# Substitutions in a minibinder for a Roadblock/LAMTOR2 domain-containing protein

The target is a Roadblock/LAMTOR2 domain-containing protein from Nitrososphaerota incertae sedis.

Target sequence: MESEKYHKIYETIQNIDSKIRFITIIDYEGRLLFGGQKEGVSNYLKPDHQKESLRHAMDAWKLRDKFSNYIGKGKYAVVEYEKIKRISIPFEENKMIYLTTEVDADHQSIVNSILKLVE

Starting binder sequence: SNEYVVYEVTRKDKRHYILRARVFDGEGDLLLYNVFPDVPVGELDAVIKRIARHLGAPGNWVVIWRN

All structures and changes in binding described here come from computation, not measurement.

## What do Leu31→Ile, Leu32→Gln and Val35→Ile do to the starting binder?

They bring a large predicted gain in binding. The starting design has no reliably modelled placement, whereas this mutant settles its third strand against the target. Binder Ile31 meets target Pro47, and binder Gln32 lies against target Gly36. Binder Ile35 rests on target Ser3, His7 and Phe34, with a backbone hydrogen bond to His7.

Isoleucine suits β-strands and may help shape this one, but the credit cannot be divided. All three substitutions carry forward.

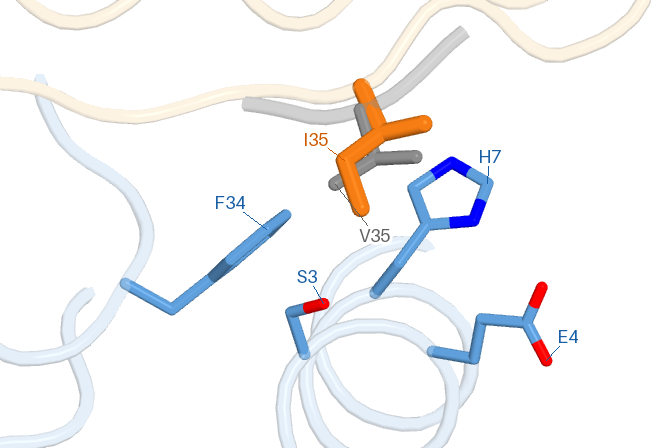
Val35→Ile, with the old side chain in gray, the new one in orange, and target Ser3, Glu4, His7 and Phe34 in blue. Throughout, dashed lines are the polar contacts of just the one model drawn; only those that persist from model to model count as bonds in the text.

## How do Leu30→Phe and His54→Gln fare?

This pair is expected to reduce affinity sharply. In the best design so far, the binder's loop residue Leu30 touches target Leu32, while its helix residue His54 leans on target Glu39 and hydrogen-bonds to the backbone of target Gln37. The mutant cannot be placed with confidence, and either substitution could be responsible.

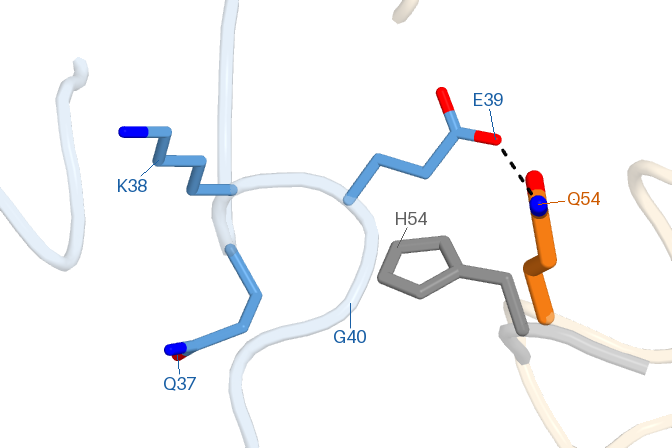
His54→Gln beside target Gln37, Lys38, Glu39 and Gly40.

## What about Arg20→Val, Leu30→Tyr and His54→Trp?

The result is a large predicted loss, with no dependable binding position. Binder Arg20, on the second strand, only grazes target Ser3 and Glu4 beforehand. The other substitutions put bulkier rings where the binder meets target Leu32, Gln37 and Glu39, so a poor fit there is plausible, though unproven.

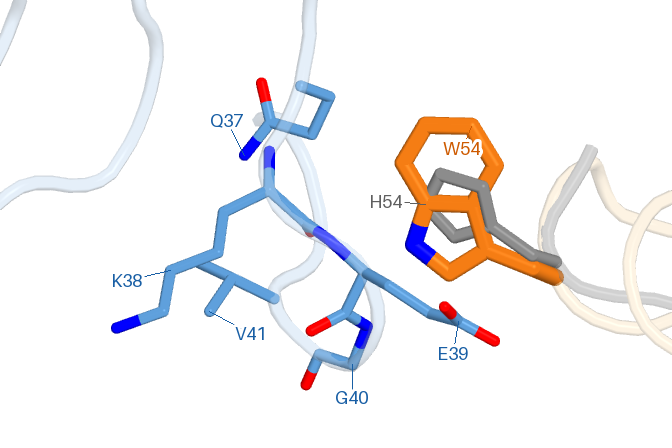
His54→Trp, overlaid on the earlier design's pose, near target Gln37 through Val41.

## Does Tyr33→Ile change binding?

It is predicted to diminish binding greatly. Binder Tyr33, on the third strand, nestles against target Ser3 and Phe34 and forms a backbone-to-backbone hydrogen bond with target Gly35. With isoleucine, no convincing complex emerges. Since this is the only substitution, a hydrophobic, strand-friendly side chain appears to be insufficient without tyrosine's broad ring or hydroxyl.

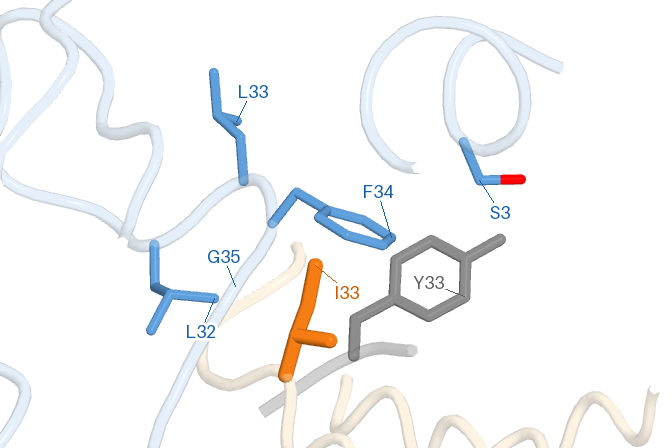
Tyr33→Ile with target Ser3, Phe34 and Gly35.

## What follows from Phe36→Tyr?

A predicted gain follows, and the substitution is kept. Neither ring at this third-strand position holds a steady contact with the target. Elsewhere, binder Glu3 comes to rest on target Pro47, but the contacts do not explain why an added hydroxyl helps.

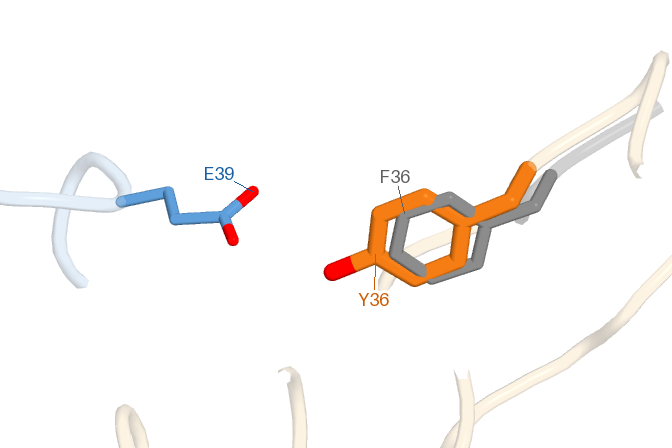
Phe36→Tyr shown with target Glu39.

## How does Tyr33→Glu compare?

Affinity is expected to fall far below that of the best design so far. A flexible, charged side chain replaces the ring that lies against target Ser3 and Phe34, and the binder's placement becomes uncertain. Glutamate probably cannot supply the flat packing surface that tyrosine offers.

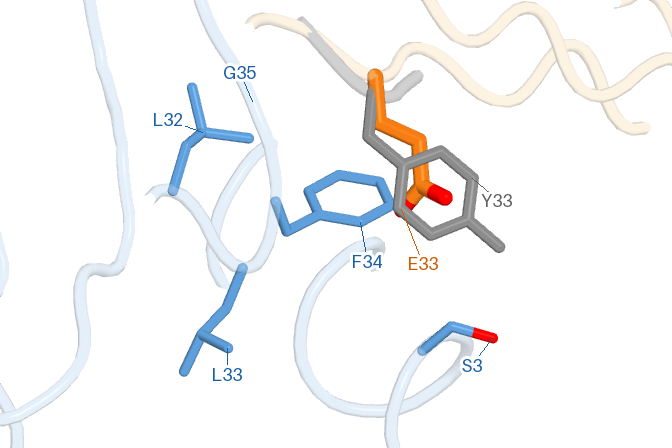
Tyr33→Glu, superimposed on the earlier design's pose, with target Ser3, Phe34 and Gly35.

## What comes of Tyr33→Val, Pro37→Lys and His54→Tyr?

Together they give a large predicted loss. Binder Val33 keeps the backbone bond to target Gly35 and still touches target Phe34, but trades target Ser3 for Leu32. In a binder loop, Lys37 retains proline's contact with target His7 and adds a salt bridge to target Glu4. Binder Tyr54 stays against target Glu39.

The missing ring at position 33 is the likeliest cause, given the single substitutions there.

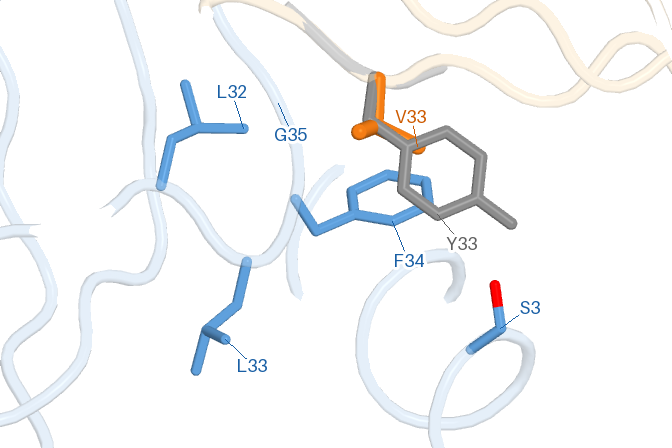
Tyr33→Val among target Ser3, Leu32, Phe34 and Gly35.

## Where do Leu30→Val, Ile31→Arg and Tyr33→Leu lead?

They are predicted to diminish binding severely, leaving no trustworthy arrangement of the complex. The original residues cover target Leu32, Pro47, and Ser3 with Phe34, respectively. Shrinking two side chains and charging the other may disrupt this largely nonpolar packing, although their effects cannot be separated.

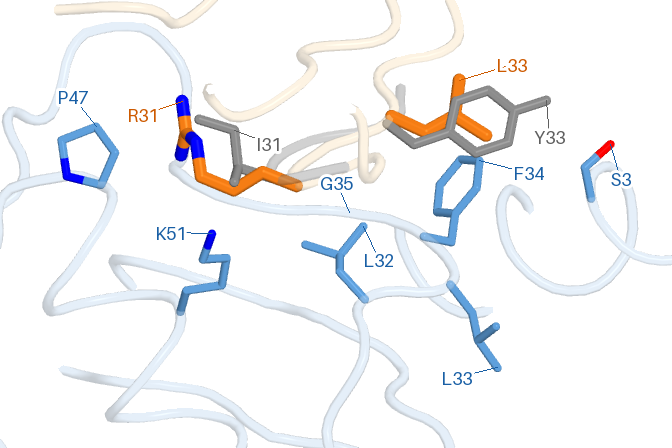
Tyr33→Leu and Ile31→Arg, laid over the earlier design's pose, with target Ser3, Phe34, Pro47 and Lys51.

## What is the effect of Gln32→Asn and His54→Lys?

The mutant shows a predicted loss. Binder Gln32 lies along target Gly35 and Gly36 and hydrogen-bonds to the backbone of target Gln37. Asparagine only brushes this stretch, perhaps because it is one carbon shorter. Binder Lys54 also makes less contact with target Glu39 than histidine does. Elsewhere, binder Glu3 leaves target Pro47, and binder Glu27 approaches the like-charged target Asp48.

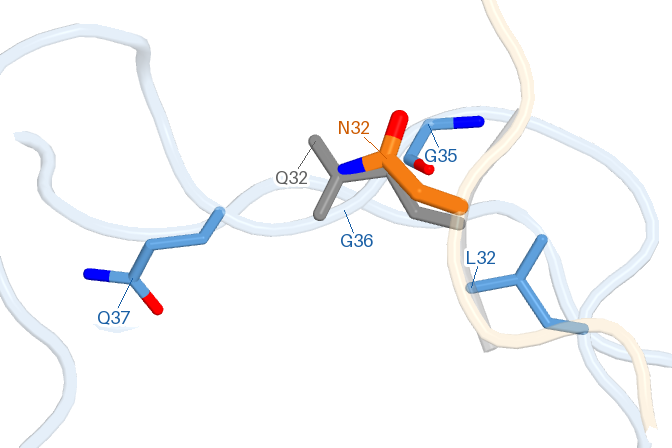
Gln32→Asn alongside target Gly35, Gly36 and Gln37.

## How do Glu3→Ile and Leu55→Ala fare?

They are expected to enhance affinity, and both carry forward. In a binder loop, Ile3 only skims target Pro47, which glutamate touches more fully. Helix position 55 has no lasting target contact before or after. Binder Arg50 now leans on target Glu39, so the helix may sit a little differently, but neither substitution has a direct contact that accounts for the gain.

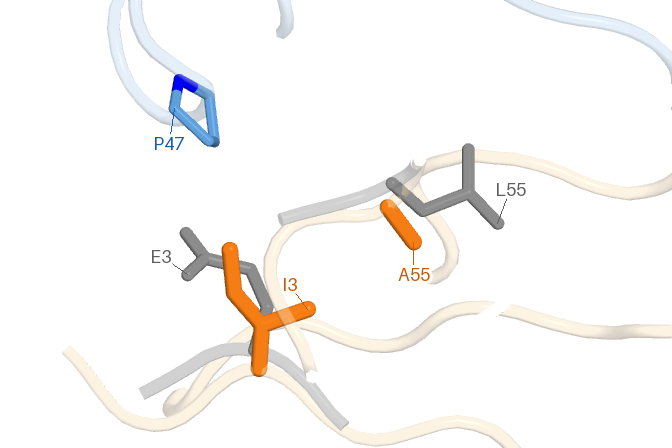
Glu3→Ile and Leu55→Ala shown with target Pro47.

## What happens with Ile31→Val, Asn34→Tyr and Ile35→Val?

These third-strand substitutions produce a large predicted loss. Binder Tyr34 turns asparagine's faint contacts into packing against target Tyr10, Gly35 and Gly36, plus a hydrogen bond to the target's Gln37 backbone. However, binder Val35 loses target Ser3, and binder Val31 loses a light touch on target Pro47. The binder's Gln32 and Arg50 also stop packing against target Gly36 and Glu39, respectively. The new contacts may come at the expense of more useful ones.

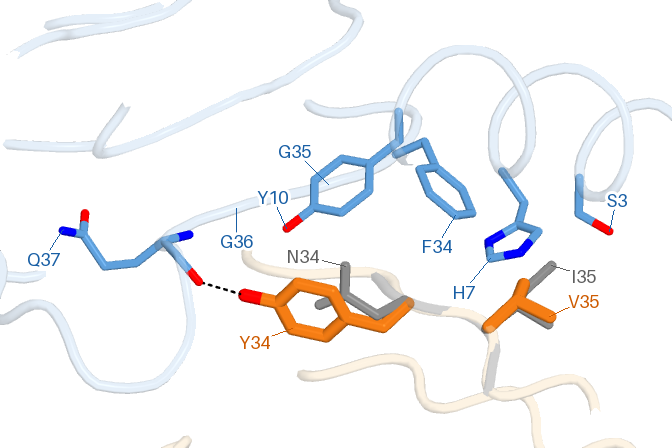
Ile35→Val and Asn34→Tyr with target Ser3, His7, Tyr10 and Phe34 through Gln37.

## Do Gln32→Met and Glu43→Lys shift affinity?

Predicted affinity is essentially unchanged, so neither is adopted. Binder Met32 still covers target Gly36 but lacks glutamine's hydrogen bond to target Gln37. Helix position 43 makes no steady contact with either charge. The lost bond may be dispensable, or offset as binder Asn34 meets target Phe34 and the backbone of binder Ile35 bonds to target His7.

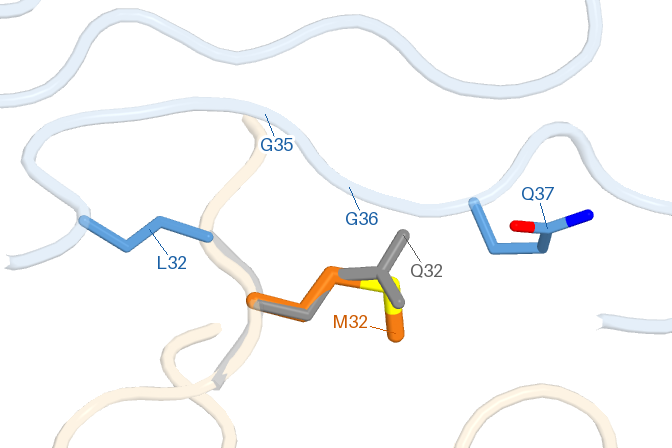
Gln32→Met next to target Gly35, Gly36 and Gln37.

## What about Gln32→Arg and His54→Arg?

This combination is expected to reduce affinity. Binder Arg54 gains a salt bridge to target Glu39, but both positions give up their hydrogen bonds to the target's Gln37 backbone. Binder Arg32 makes only glancing contacts, and binder Arg50 no longer packs against target Glu39. The helix arginines may be competing for the same partner.

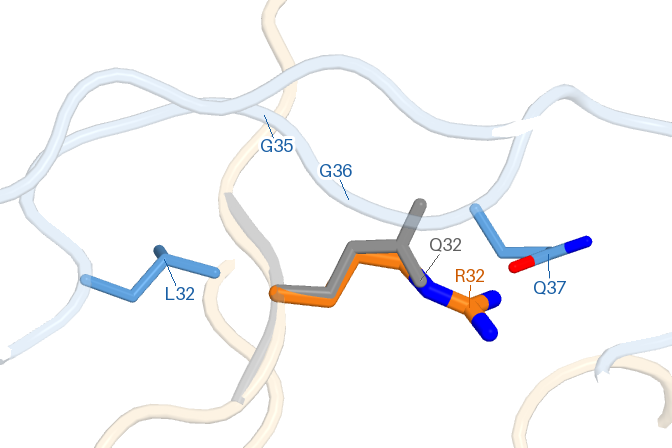
Gln32→Arg near target Leu32, Gly35, Gly36 and Gln37.

## How do Arg20→Lys and Asn34→Leu compare?

Predicted binding holds about level, and the best design so far stays. Binder Arg20's salt bridge to target Glu4 disappears, with lysine just grazing target Ser3. Meanwhile, binder Leu34 sits more fully against target Tyr10 and Gly35 than asparagine does. The effects may cancel, or both may be small.

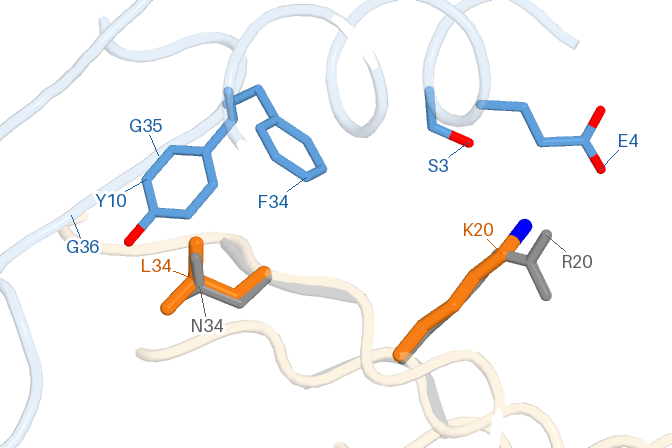
Asn34→Leu and Arg20→Lys with target Ser3, Glu4, Tyr10 and Gly35.

## What do Ile31→Met, Gln32→Trp and Ile35→Leu bring?

They bring a predicted loss. Binder Met31 presses more closely on target Pro47 and Lys51, binder Trp32 keeps glutamine's contacts and adds target Glu39, and binder Leu35 extends to target Glu4. New hydrogen bonds appear too, although binder Arg50 stops packing against target Glu39. The contacts do not readily explain this result, since the interface looks fuller.

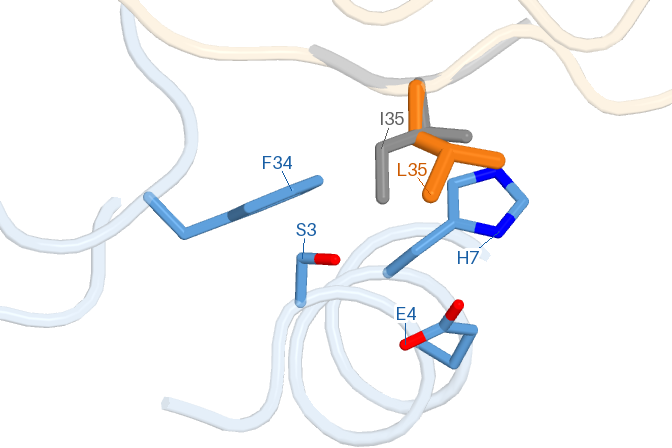
Ile35→Leu among target Ser3, Glu4, His7 and Phe34.

## Does Asp29→Trp alter binding?

No appreciable change is predicted, and aspartate stays. In the binder's loop, Asp29 lies against target Lys51 and forms a salt bridge with it. Tryptophan gives up the charge pairing but rests on target Arg31 and Lys51, so added packing may compensate.

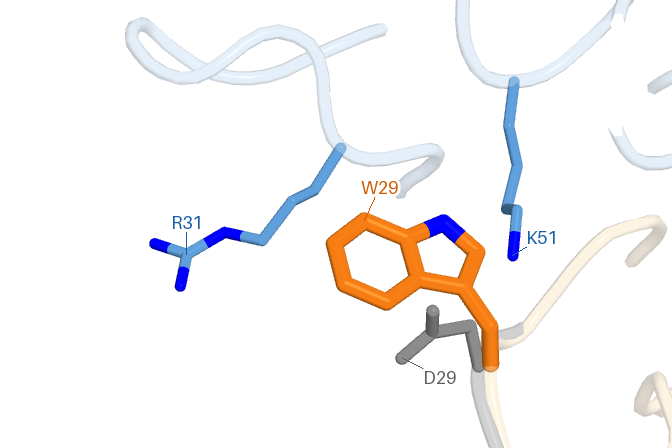
Asp29→Trp beside target Arg31 and Lys51.

## What results from Leu30→Gln and Tyr33→Asn?

The pair is predicted to diminish binding substantially. Binder Gln30 replaces packing against target Leu32 with a hydrogen bond to its backbone. Binder Asn33 keeps target Phe34 and Gly35 and bonds to the backbone of target Leu33, but loses target Ser3. Binder Arg20 loses its salt bridge, and binder Gln32 its packing and hydrogen bond. Small polar groups, which must shed water to bind, seem poor replacements for nonpolar surface here.

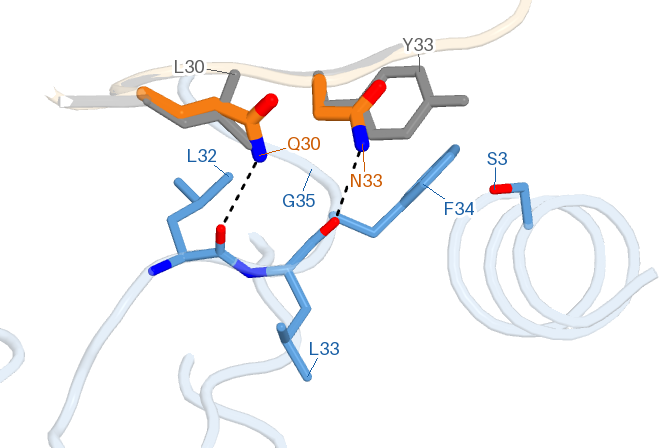
Tyr33→Asn and Leu30→Gln with target Ser3 and Leu32 through Gly35.

## How do Arg20→Thr, Ile31→Ala and Arg50→Glu fare?

A large loss is predicted. Removing the binder's arginines breaks salt bridges to target Glu4 and Glu39, and the latter may repel the new glutamate. Binder Ala31 no longer reaches target Pro47 or Lys51, and binder Gln32 slips off target Gly36. Poorer charge matching and thinner packing could both contribute.

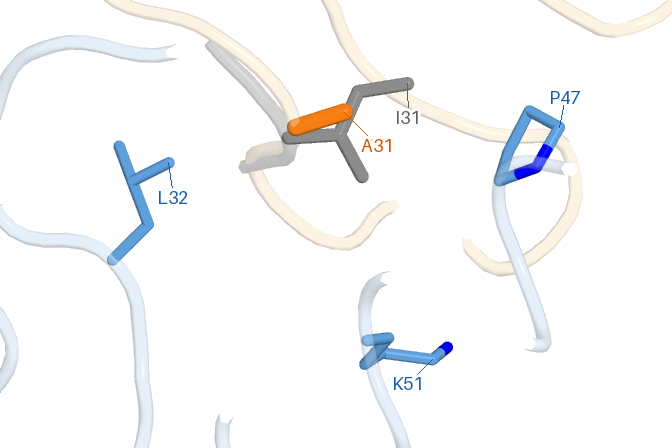
Ile31→Ala with target Leu32, Pro47 and Lys51.

## What happens with Asp25→Pro and Gln32→Ile?

They are expected to reduce affinity greatly, and the mutant has no reliable placement. Proline removes the charge that pairs the binder's loop residue Asp25 with target Lys51, and it may distort the loop. Isoleucine cannot reproduce glutamine's side-chain hydrogen bond to target Gln37, but neither can the tolerated methionine, so that bond alone is an unlikely explanation.

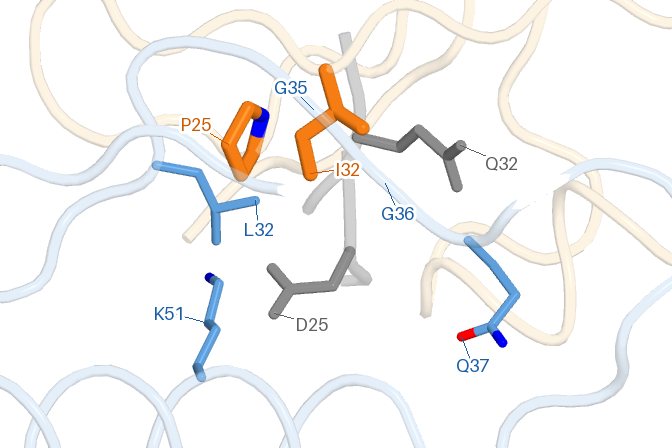
Gln32→Ile and Asp25→Pro with target Gly36, Gln37 and Lys51.

## The best design and what this target favors

The best design overall carries Glu3→Ile, Leu31→Ile, Leu32→Gln, Val35→Ile, Phe36→Tyr and Leu55→Ala, which together are predicted to boost binding greatly over the start.

Final binder sequence: SNIYVVYEVTRKDKRHYILRARVFDGEGDLIQYNIYPDVPVGELDAVIKRIARHAGAPGNWVVIWRN

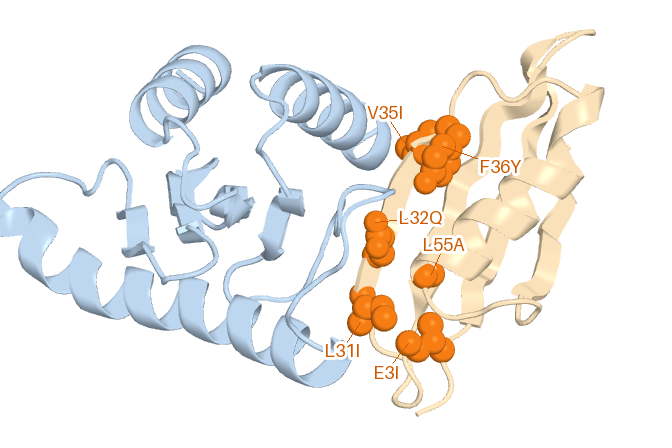
The whole final complex, with the target in pale blue, the binder in pale orange and side chains that differ from the start as orange spheres.

The predictions favor a binder whose third strand runs along target Phe34 to Gln37. The clearest preference is for binder Tyr33, with its ring against target Ser3 and Phe34 and its backbone bonded to target Gly35. Nonpolar residues flank it: binder Leu30 on target Leu32, and binder Ile35 and Pro37 on target His7. Binder Gln32 and His54 both reach the target's Gln37 backbone, although methionine appears acceptable at position 32.

Complementary charges surround this core. Binder Arg20 pairs with target Glu4, binder Arg50 with target Glu39, and binder Asp25, Glu27 and Asp29 with target Lys51. The bridges from positions 20 and 29 look replaceable when packing is added. Binder Tyr36 and the combination of Ile3 and Ala55 are also favored, for less evident reasons.

The predictions argue against aliphatic or small polar replacements for binder Tyr33, and against an acid there. On the weaker evidence of combined substitutions, they also discourage changing the binder's Leu30, Ile31, Ile35 or His54, reversing the charge of its Arg50, and adding contacts that displace existing ones.